Substitutions in a nanobody against a Bacteroidota TonB C-terminal domain-containing protein

An aspartate stood out on a helix of the target, a TonB C-terminal domain-containing protein from Bacteroidota, because it formed a salt bridge with the starting nanobody. All structures and binding effects described here were computed, and none was measured.

Target: MKNITKTILMSLILFLSISANAQKTPYYNTQEQAIEAAYIAFDNEMNSGELKEWATSKGIKGSYTFDITIGGKKGEVYTVSTIERSEDGEIGHQNSLKNYVKLMRMPFKLPKDRSYKFRYEFKF

Starting nanobody: QVQLQESGGGLVQAGGSLRLSCAASGRTSGIATMAWFRQTPGKEREFVAAIALITGVTLYADSVKGRLTISRGNAKNTVSLQMNVLKPDDTAVYYCAARDPNTPGGYSYWGQGTQVTVSS

Here is the predicted structure of the unmutated complex.
């Protein structure tokens, strides 16, 4: 009885979420749009996303600044370059975070013949 | 150099509404994102909401989703925060912040803050 009701409710919530969020994946074709969208995407991950949950589970401390290059129709991260680590940061945490970011995909599409570079500071 | 000016703070009863505004002036070319943070005494600043100025993409803290709405104003580099169904826990100094992608790190510019007080 509870399982049937829970299943129907979860299905309804998933349907509403898909309909609201997946109307279409945005496409950005200027540097300003791409970088702006990237900042919001990383801010979302740091505020309440999977990156924040992963970092909490690893006990990551300190701040880490990277130059990040993105591109392509799949919103790929092409490169992540270390710029700075805070004094309370750890090299092992830096390397783990760098690898995590390298495997991320942006929730938007970009032109396949260009890449966009931006600097982002991860504070834990 | 960018200057941020908040307005619209004040005293309101629980369940009430306020609208905050923030205008950026100075060298505003290159401002990509504007945001609201809030702070109560003895705590670190807490993210509230952000909006990308060109794309209009928004982000909200979980604690405020459905009650607070960030939007762009008609004036360039102006944002507002519509605050509905306010709770005593929303009492804080609200800060406007702006991100310039040409400077390192997070938000580079901050306003002086505006007090929001929600009485029970």
């Amino acid at each position: 009885m509870k399982n049937i009701t829970k299943t129907i409710l979860m299905s309804l919530i998933l349907f509403l979420s898909i309909s609201a969020n997946a109307q279409k994946t945005p496409y950005y074709n200027t540097q300003e749009q791409a970088i702006e969208a990237a900042y919001i995407a990383f801010d979302n991950e740091m505020n309440s996303g999977e990156l924040k949950e992963w970092a909490t589970s690893k006990g990551i401390k300190g701040s880490y600044t990277f130059d990040i290059t993105i591109g392509g129709k799949k919103g790929e991260v092409y490169t992540v370059s270390t710029i700075e680590r805070s004094e309370d940061g750890e090299i092992g945490h830096q390397n783990s975070l760098k690898n995590y970011v390298k495997l991320m995909r942006m929730p938007f599409k970009l032109p396949k013949d260009r890449s966009y570079k931006f600097r982002y500071e991860f504070k834990f | 150099q960018v200057q941020l000016q908040e307005s619209g703070g004040g005293l309101v009863q629980a369940g009430g509404s306020l609208r905050l505004s923030c205008a950026a002036s100075g060298r505003t070319s290159g401002i990509a994102t504007m945001a609201w943070f809030r702070q109560t005494p003895g705590k670190e600043r807490e993210f509230v909401a952000a909006i990308a100025l060109i794309t209009g993409v928004t982000l909200y803290a979980d604690s405020v989703k459905g009650r607070l709405t960030i939007s762009r104003g008609n004036a360039k580099n102006t944002v507002s925060l519509q605050m509905n169904v306010l709770k005593p826990d929303d009492t804080a100094v609200y800060y406007c912040a702006a991100r310039d992608p040409n400077t390192p790190g997070g938000y580079s510019y901050w306003g002086q803050g505006t007090q929001v007080t929600v009485s029970s």

Numbering is sequential along each chain, with no antibody scheme. That aspartate, D43, paired with the binder's R99 in CDR3. Along the same helix, target Q33 and E36 met CDR2, and target I40 met binder T33 and L59. Each candidate was made from the best design so far, called the parent.

The first candidate carried R99E, replacing the arginine that bridged to target D43 and lay against Y39. Scoring suggested far poorer binding. No reliable pose emerged, but an acid facing D43 would probably turn attraction into repulsion.

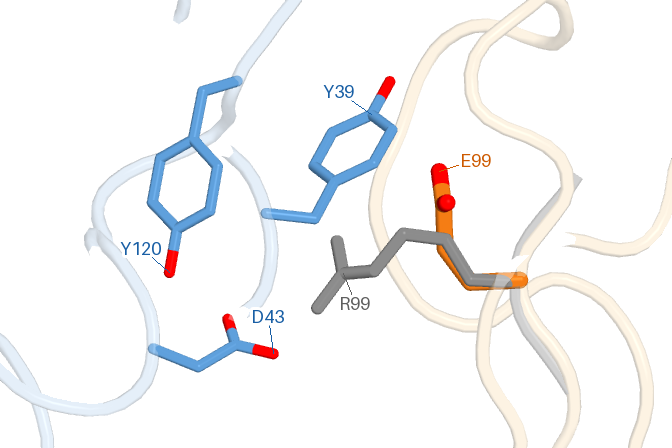
R99E is overlaid on the parent's pose, with the old side chain gray, the new one orange and target Y39, D43 and Y120 blue. Dashes in these pictures mark polar contacts in a single prediction; the text counts only contacts that most of the models share.

A50T, T55G and R99Q came together. Binder A50 had grazed target I40, T55 had touched Q33 and hydrogen-bonded to E36, and R99 had held D43. In the prediction, the set neither helped nor hurt appreciably. The nanobody sat differently, however, with T50 against target P107, Q99 against K109 and G55 just reaching E50. This therefore did not show that the original pose could spare its arginine, and the parent stayed.

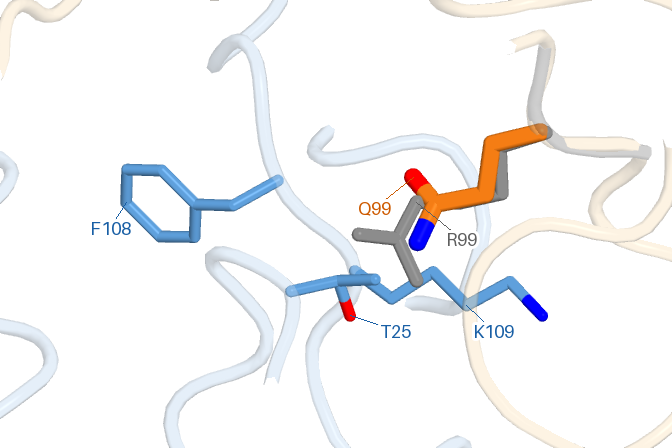
R99Q is shown near target T25, F108 and K109, with the old binder overlaid on the new pose.

N102D changed a CDR3 residue with no lasting target contact. Carrying it, the binder was predicted to bind worse than the parent. Its placement was uncertain, and contacts did not explain the loss, though added negative charge may suit this acidic site poorly.

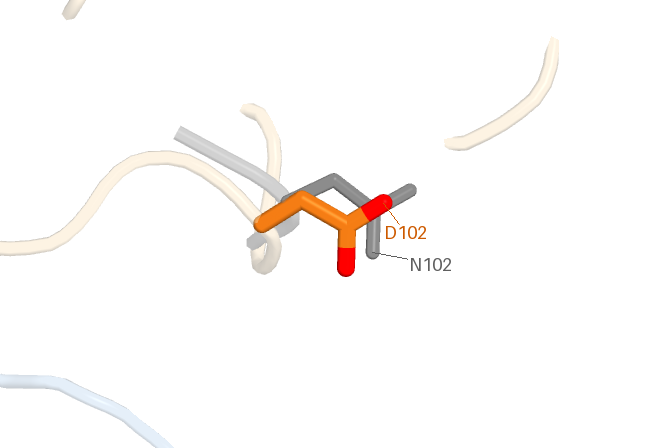
N102D is overlaid on the parent's pose, with no target residue close enough to draw.

R99F and P104W replaced the partner of target Y39 and D43, and a CDR3 proline without steady contacts. Engineered into the parent, they greatly loosened modelled binding. No pose was dependable. Phenylalanine cannot form a salt bridge, a likely cause, although the bulky tryptophan may have contributed.

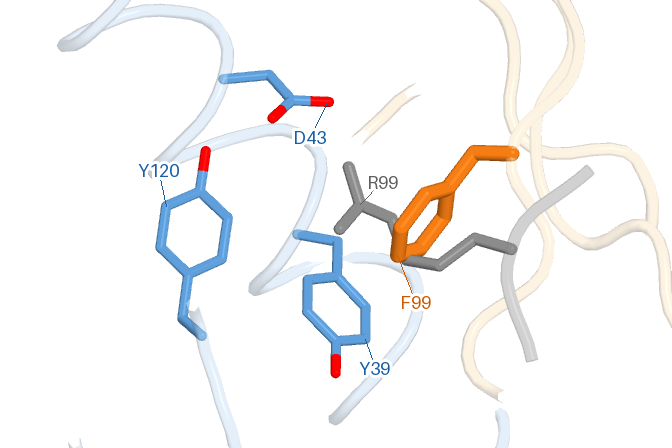
R99F is shown with target Y39, D43 and Y120.

The next candidate combined I54E, P101E and G105K. Binder I54 had brushed target E32, G105 had brushed E121, and P101 had no regular partner. This variant was expected to bind far less avidly and could not be placed confidently. The new glutamates may have been repelled by the acidic surface, but no substitution was isolated.

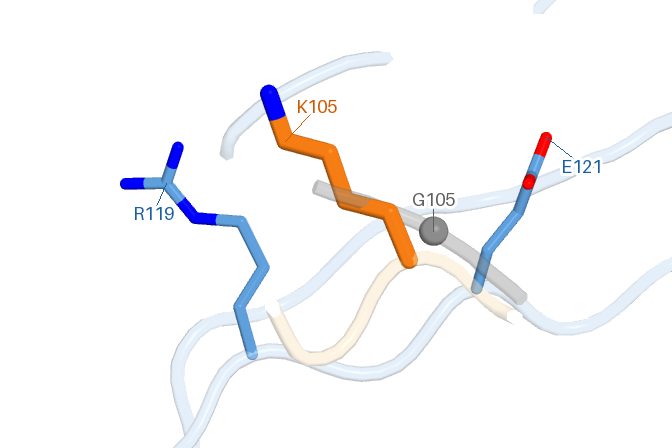
G105K is overlaid on the parent's pose beside target R119 and E121.

A52I, I54L and G106L altered an alanine resting on target E36, an isoleucine skimming E32 and a glycine without steady contact. With these, the computed interaction was severely undermined, leaving no convincing pose. Crowding at position 52 or lost glycine flexibility in CDR3 could have been responsible.

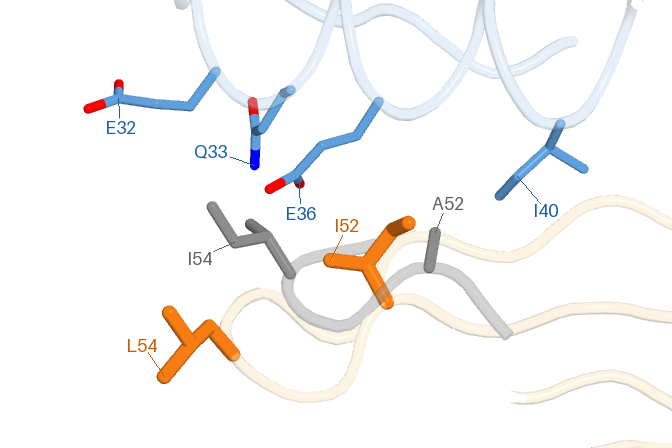
A52I and I54L are shown with target E32, Q33, E36 and I40.

T55D, R99K and P101V changed the hydrogen-bond partner of target E36, the salt-bridge partner of D43 and an unengaged proline. Scoring pointed to much poorer binding, with no trustworthy pose. Lysine kept the charge but may have lacked arginine's reach and geometry, while aspartate may have repelled E36.

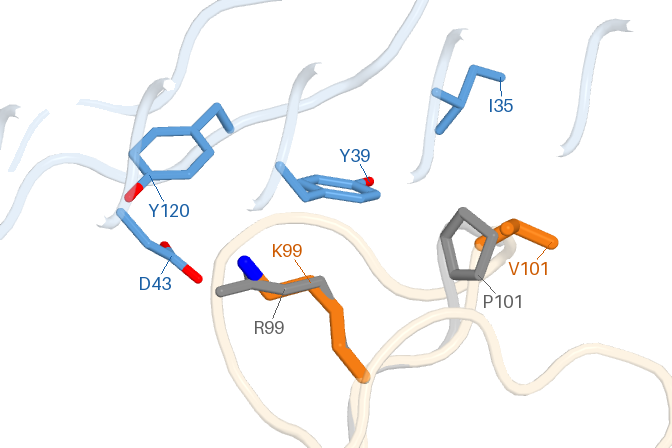
R99K and P101V are overlaid on the parent's pose near target I35, Y39, D43 and Y120.

A52R alone replaced the small CDR2 residue lying against target E36. When evaluated, it hurt predicted binding badly, and no clear pose remained. Although arginine complements glutamate in charge, there was probably too little room for it.

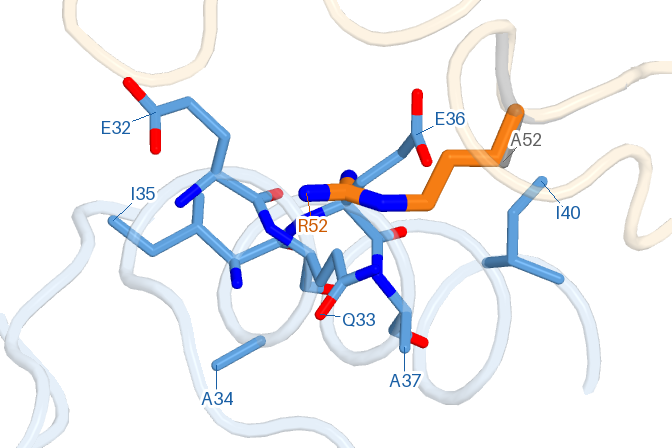
A52R is overlaid on the parent's pose among target residues including Q33, E36, A37 and I40.

T55E, R99L and P101I again changed the partners of target E36 and D43, along with the unengaged proline. Carrying them, the binder was predicted to bind far worse and had no reliable placement. A lost salt bridge and an acid beside E36 were both plausible causes.

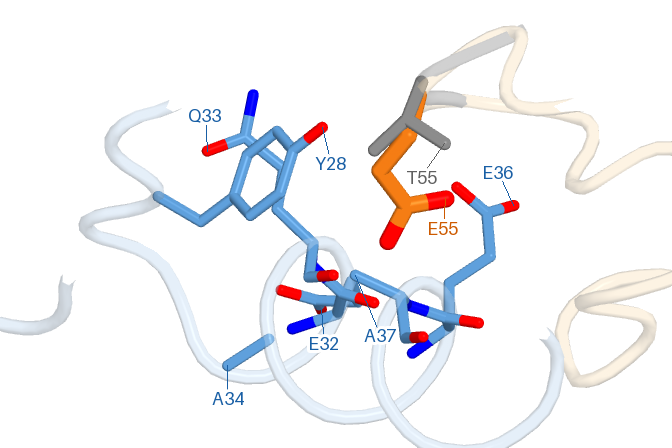
T55E is overlaid on the parent's pose near target residues including Y28, Q33 and E36.

I54T changed the CDR2 residue that lightly touched target E32. Introduced into the parent, it roughly preserved modelled binding. Threonine kept that light touch, and binder G105 gained a backbone hydrogen bond to target Y120. Position 54 apparently tolerated a smaller, neutral side chain, but the substitution was not carried forward.

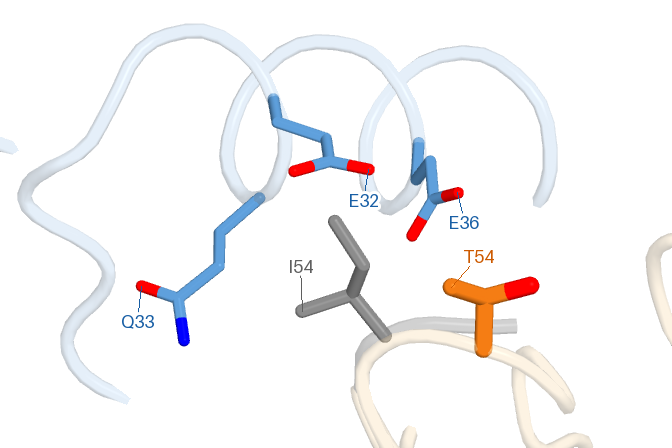
I54T is shown with target E32, Q33 and E36.

Y107W enlarged a CDR3 aromatic that only grazed target D43. The variant was predicted to bind more avidly and became the parent. Tryptophan also only grazed D43, so its own contacts did not explain the gain. The pose shifted, and the larger ring may have helped seat the loops differently.

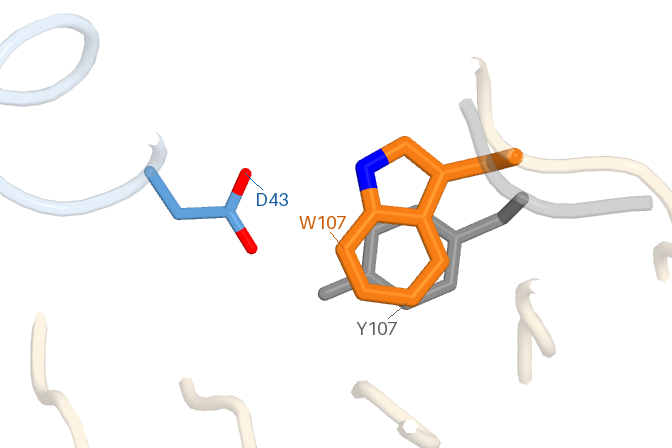
Y107W is shown with target D43.

A32K replaced a CDR1 alanine that, in this parent, nestled against target E36 and Y39. The modelled interaction was sharply weakened, and no pose could be trusted. As at position 52, a long cationic side chain probably did not fit where a methyl group had.

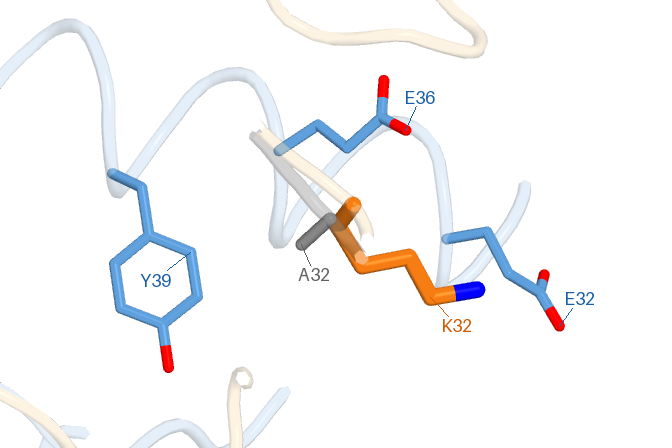
A32K is overlaid on the parent's pose beside target E32, E36 and Y39.

L53I was paired with G105P. Binder L53 had made a backbone hydrogen bond to target E36, while G105 had skimmed Y39, R119, Y120 and E121. Scoring suggested better binding, and both were kept. I53 retained the hydrogen bond, and P105 settled against target T65 and E121. Proline may have stiffened CDR3 while adding contact surface, though neither substitution was tested alone.

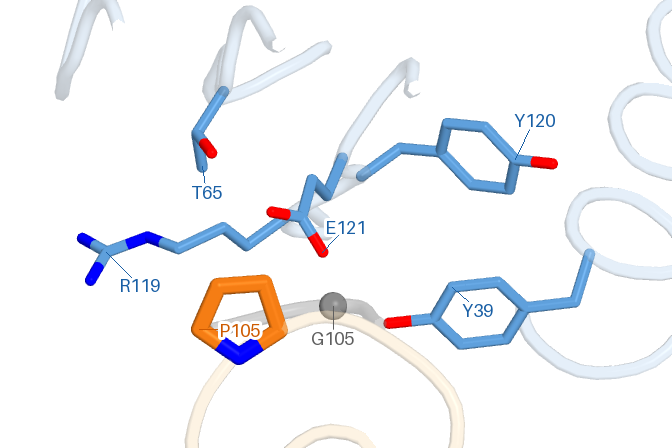
G105P is shown with target Y39, T65, R119, Y120 and E121.

I53T, L59F and R99F followed. Binder I53 had its backbone bond to target E36, L59 lay against D43 and N44, and R99 still engaged Y39 and D43. Together they hurt computed binding severely, leaving no dependable pose. Losing the salt bridge was again a likely cause, although the other substitutions could have shared the blame.

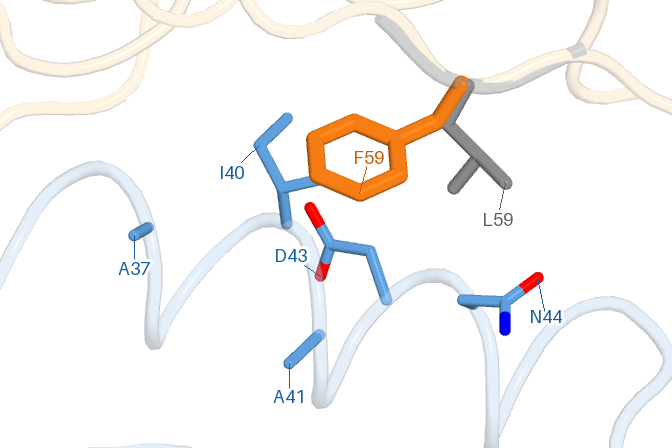
L59F is overlaid on the parent's pose near target A37, I40, A41, D43 and N44.

Another candidate combined T55V, V57S and P104S. Binder T55 had touched target Y28 and Q33 and made side-chain and backbone hydrogen bonds to E36. V57 had rested on target I40, and P104 had no stable contact. With these substitutions, the binder was predicted to bind far better and became the parent.

V55 kept the packing and backbone bond while giving up the side-chain bond, S57 still met target I40, and S104 remained unengaged. Elsewhere, binder Y60 gained a backbone hydrogen bond to target N47 and P105 gained contact with Y120, while P101 lost contact with I35. The benefit may have come from small adjustments across the interface and could not be assigned to one substitution.

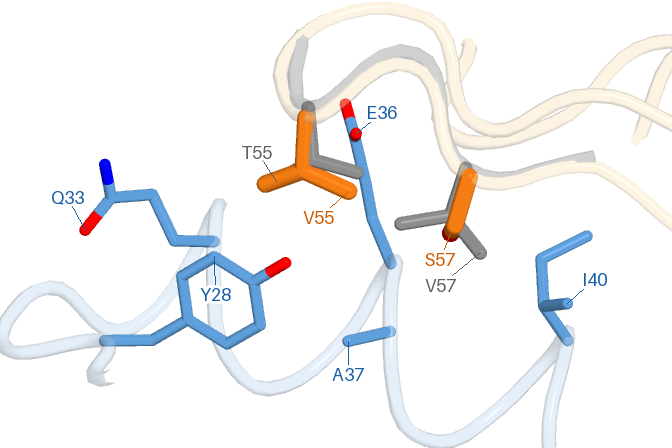
T55V and V57S are shown with target Y28, Q33, E36, A37 and I40.

I53K replaced a CDR2 residue that held target E36 by a backbone hydrogen bond. Built into the parent, it left predicted binding about the same and was not kept. The bond persisted, probably because it depended little on the side chain.

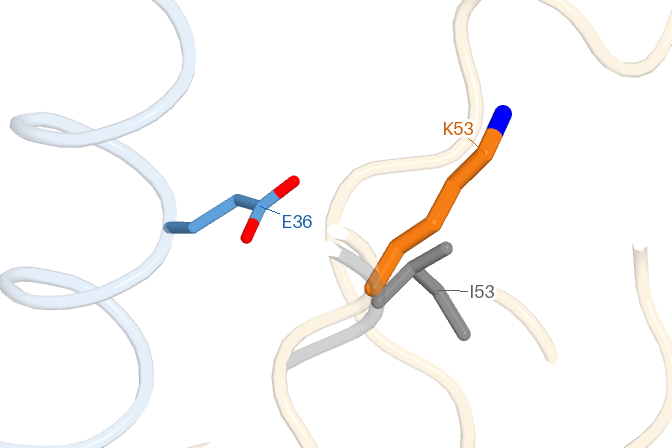
I53K is shown with target E36.

The best design carried L53I, T55V, V57S, P104S, G105P and Y107W, and was predicted to bind far better than the starting nanobody.

Final nanobody: QVQLQESGGGLVQAGGSLRLSCAASGRTSGIATMAWFRQTPGKEREFVAAIAIIVGSTLYADSVKGRLTISRGNAKNTVSLQMNVLKPDDTAVYYCAARDPNTSPGWSYWGQGTQVTVSS

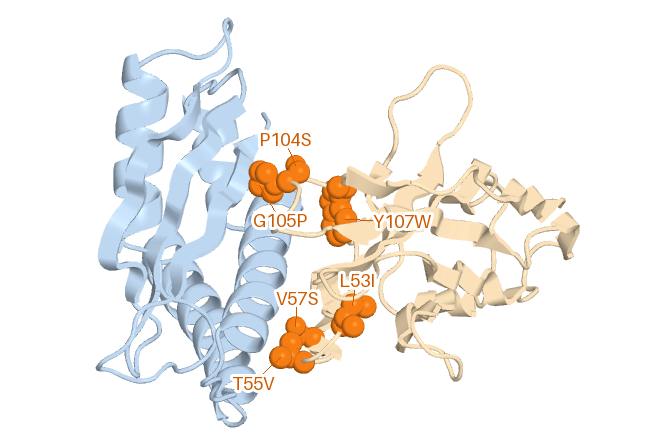
The final complex is shown with the target pale blue, the binder pale orange and side chains that differ from the start as orange spheres.

Overall, the predictions favored a binder with arginine at 99, paired with target D43 and resting on Y39. Every candidate that replaced it fared far worse, except one that docked differently. They also favored small residues at binder 32 and 52, with backbone hydrogen bonds from positions 53 to 55 holding target E36. Side chains had some latitude at 53 and 54, and valine suited 55, beside target Y28 and Q33, in the combination tested.

Around that core, the favored design placed T33 and S57 on target I40, L59 on D43 and N44, and framework F47 and Y60 at N47. Its CDR3 set P101 on target Y39 and P105 on the strand from R119 to E121, with tryptophan preferred to tyrosine at binder 107. The predictions argued against adding acidic residues to these loops, and against long side chains at 32 or 52, even when their charge complemented the target's.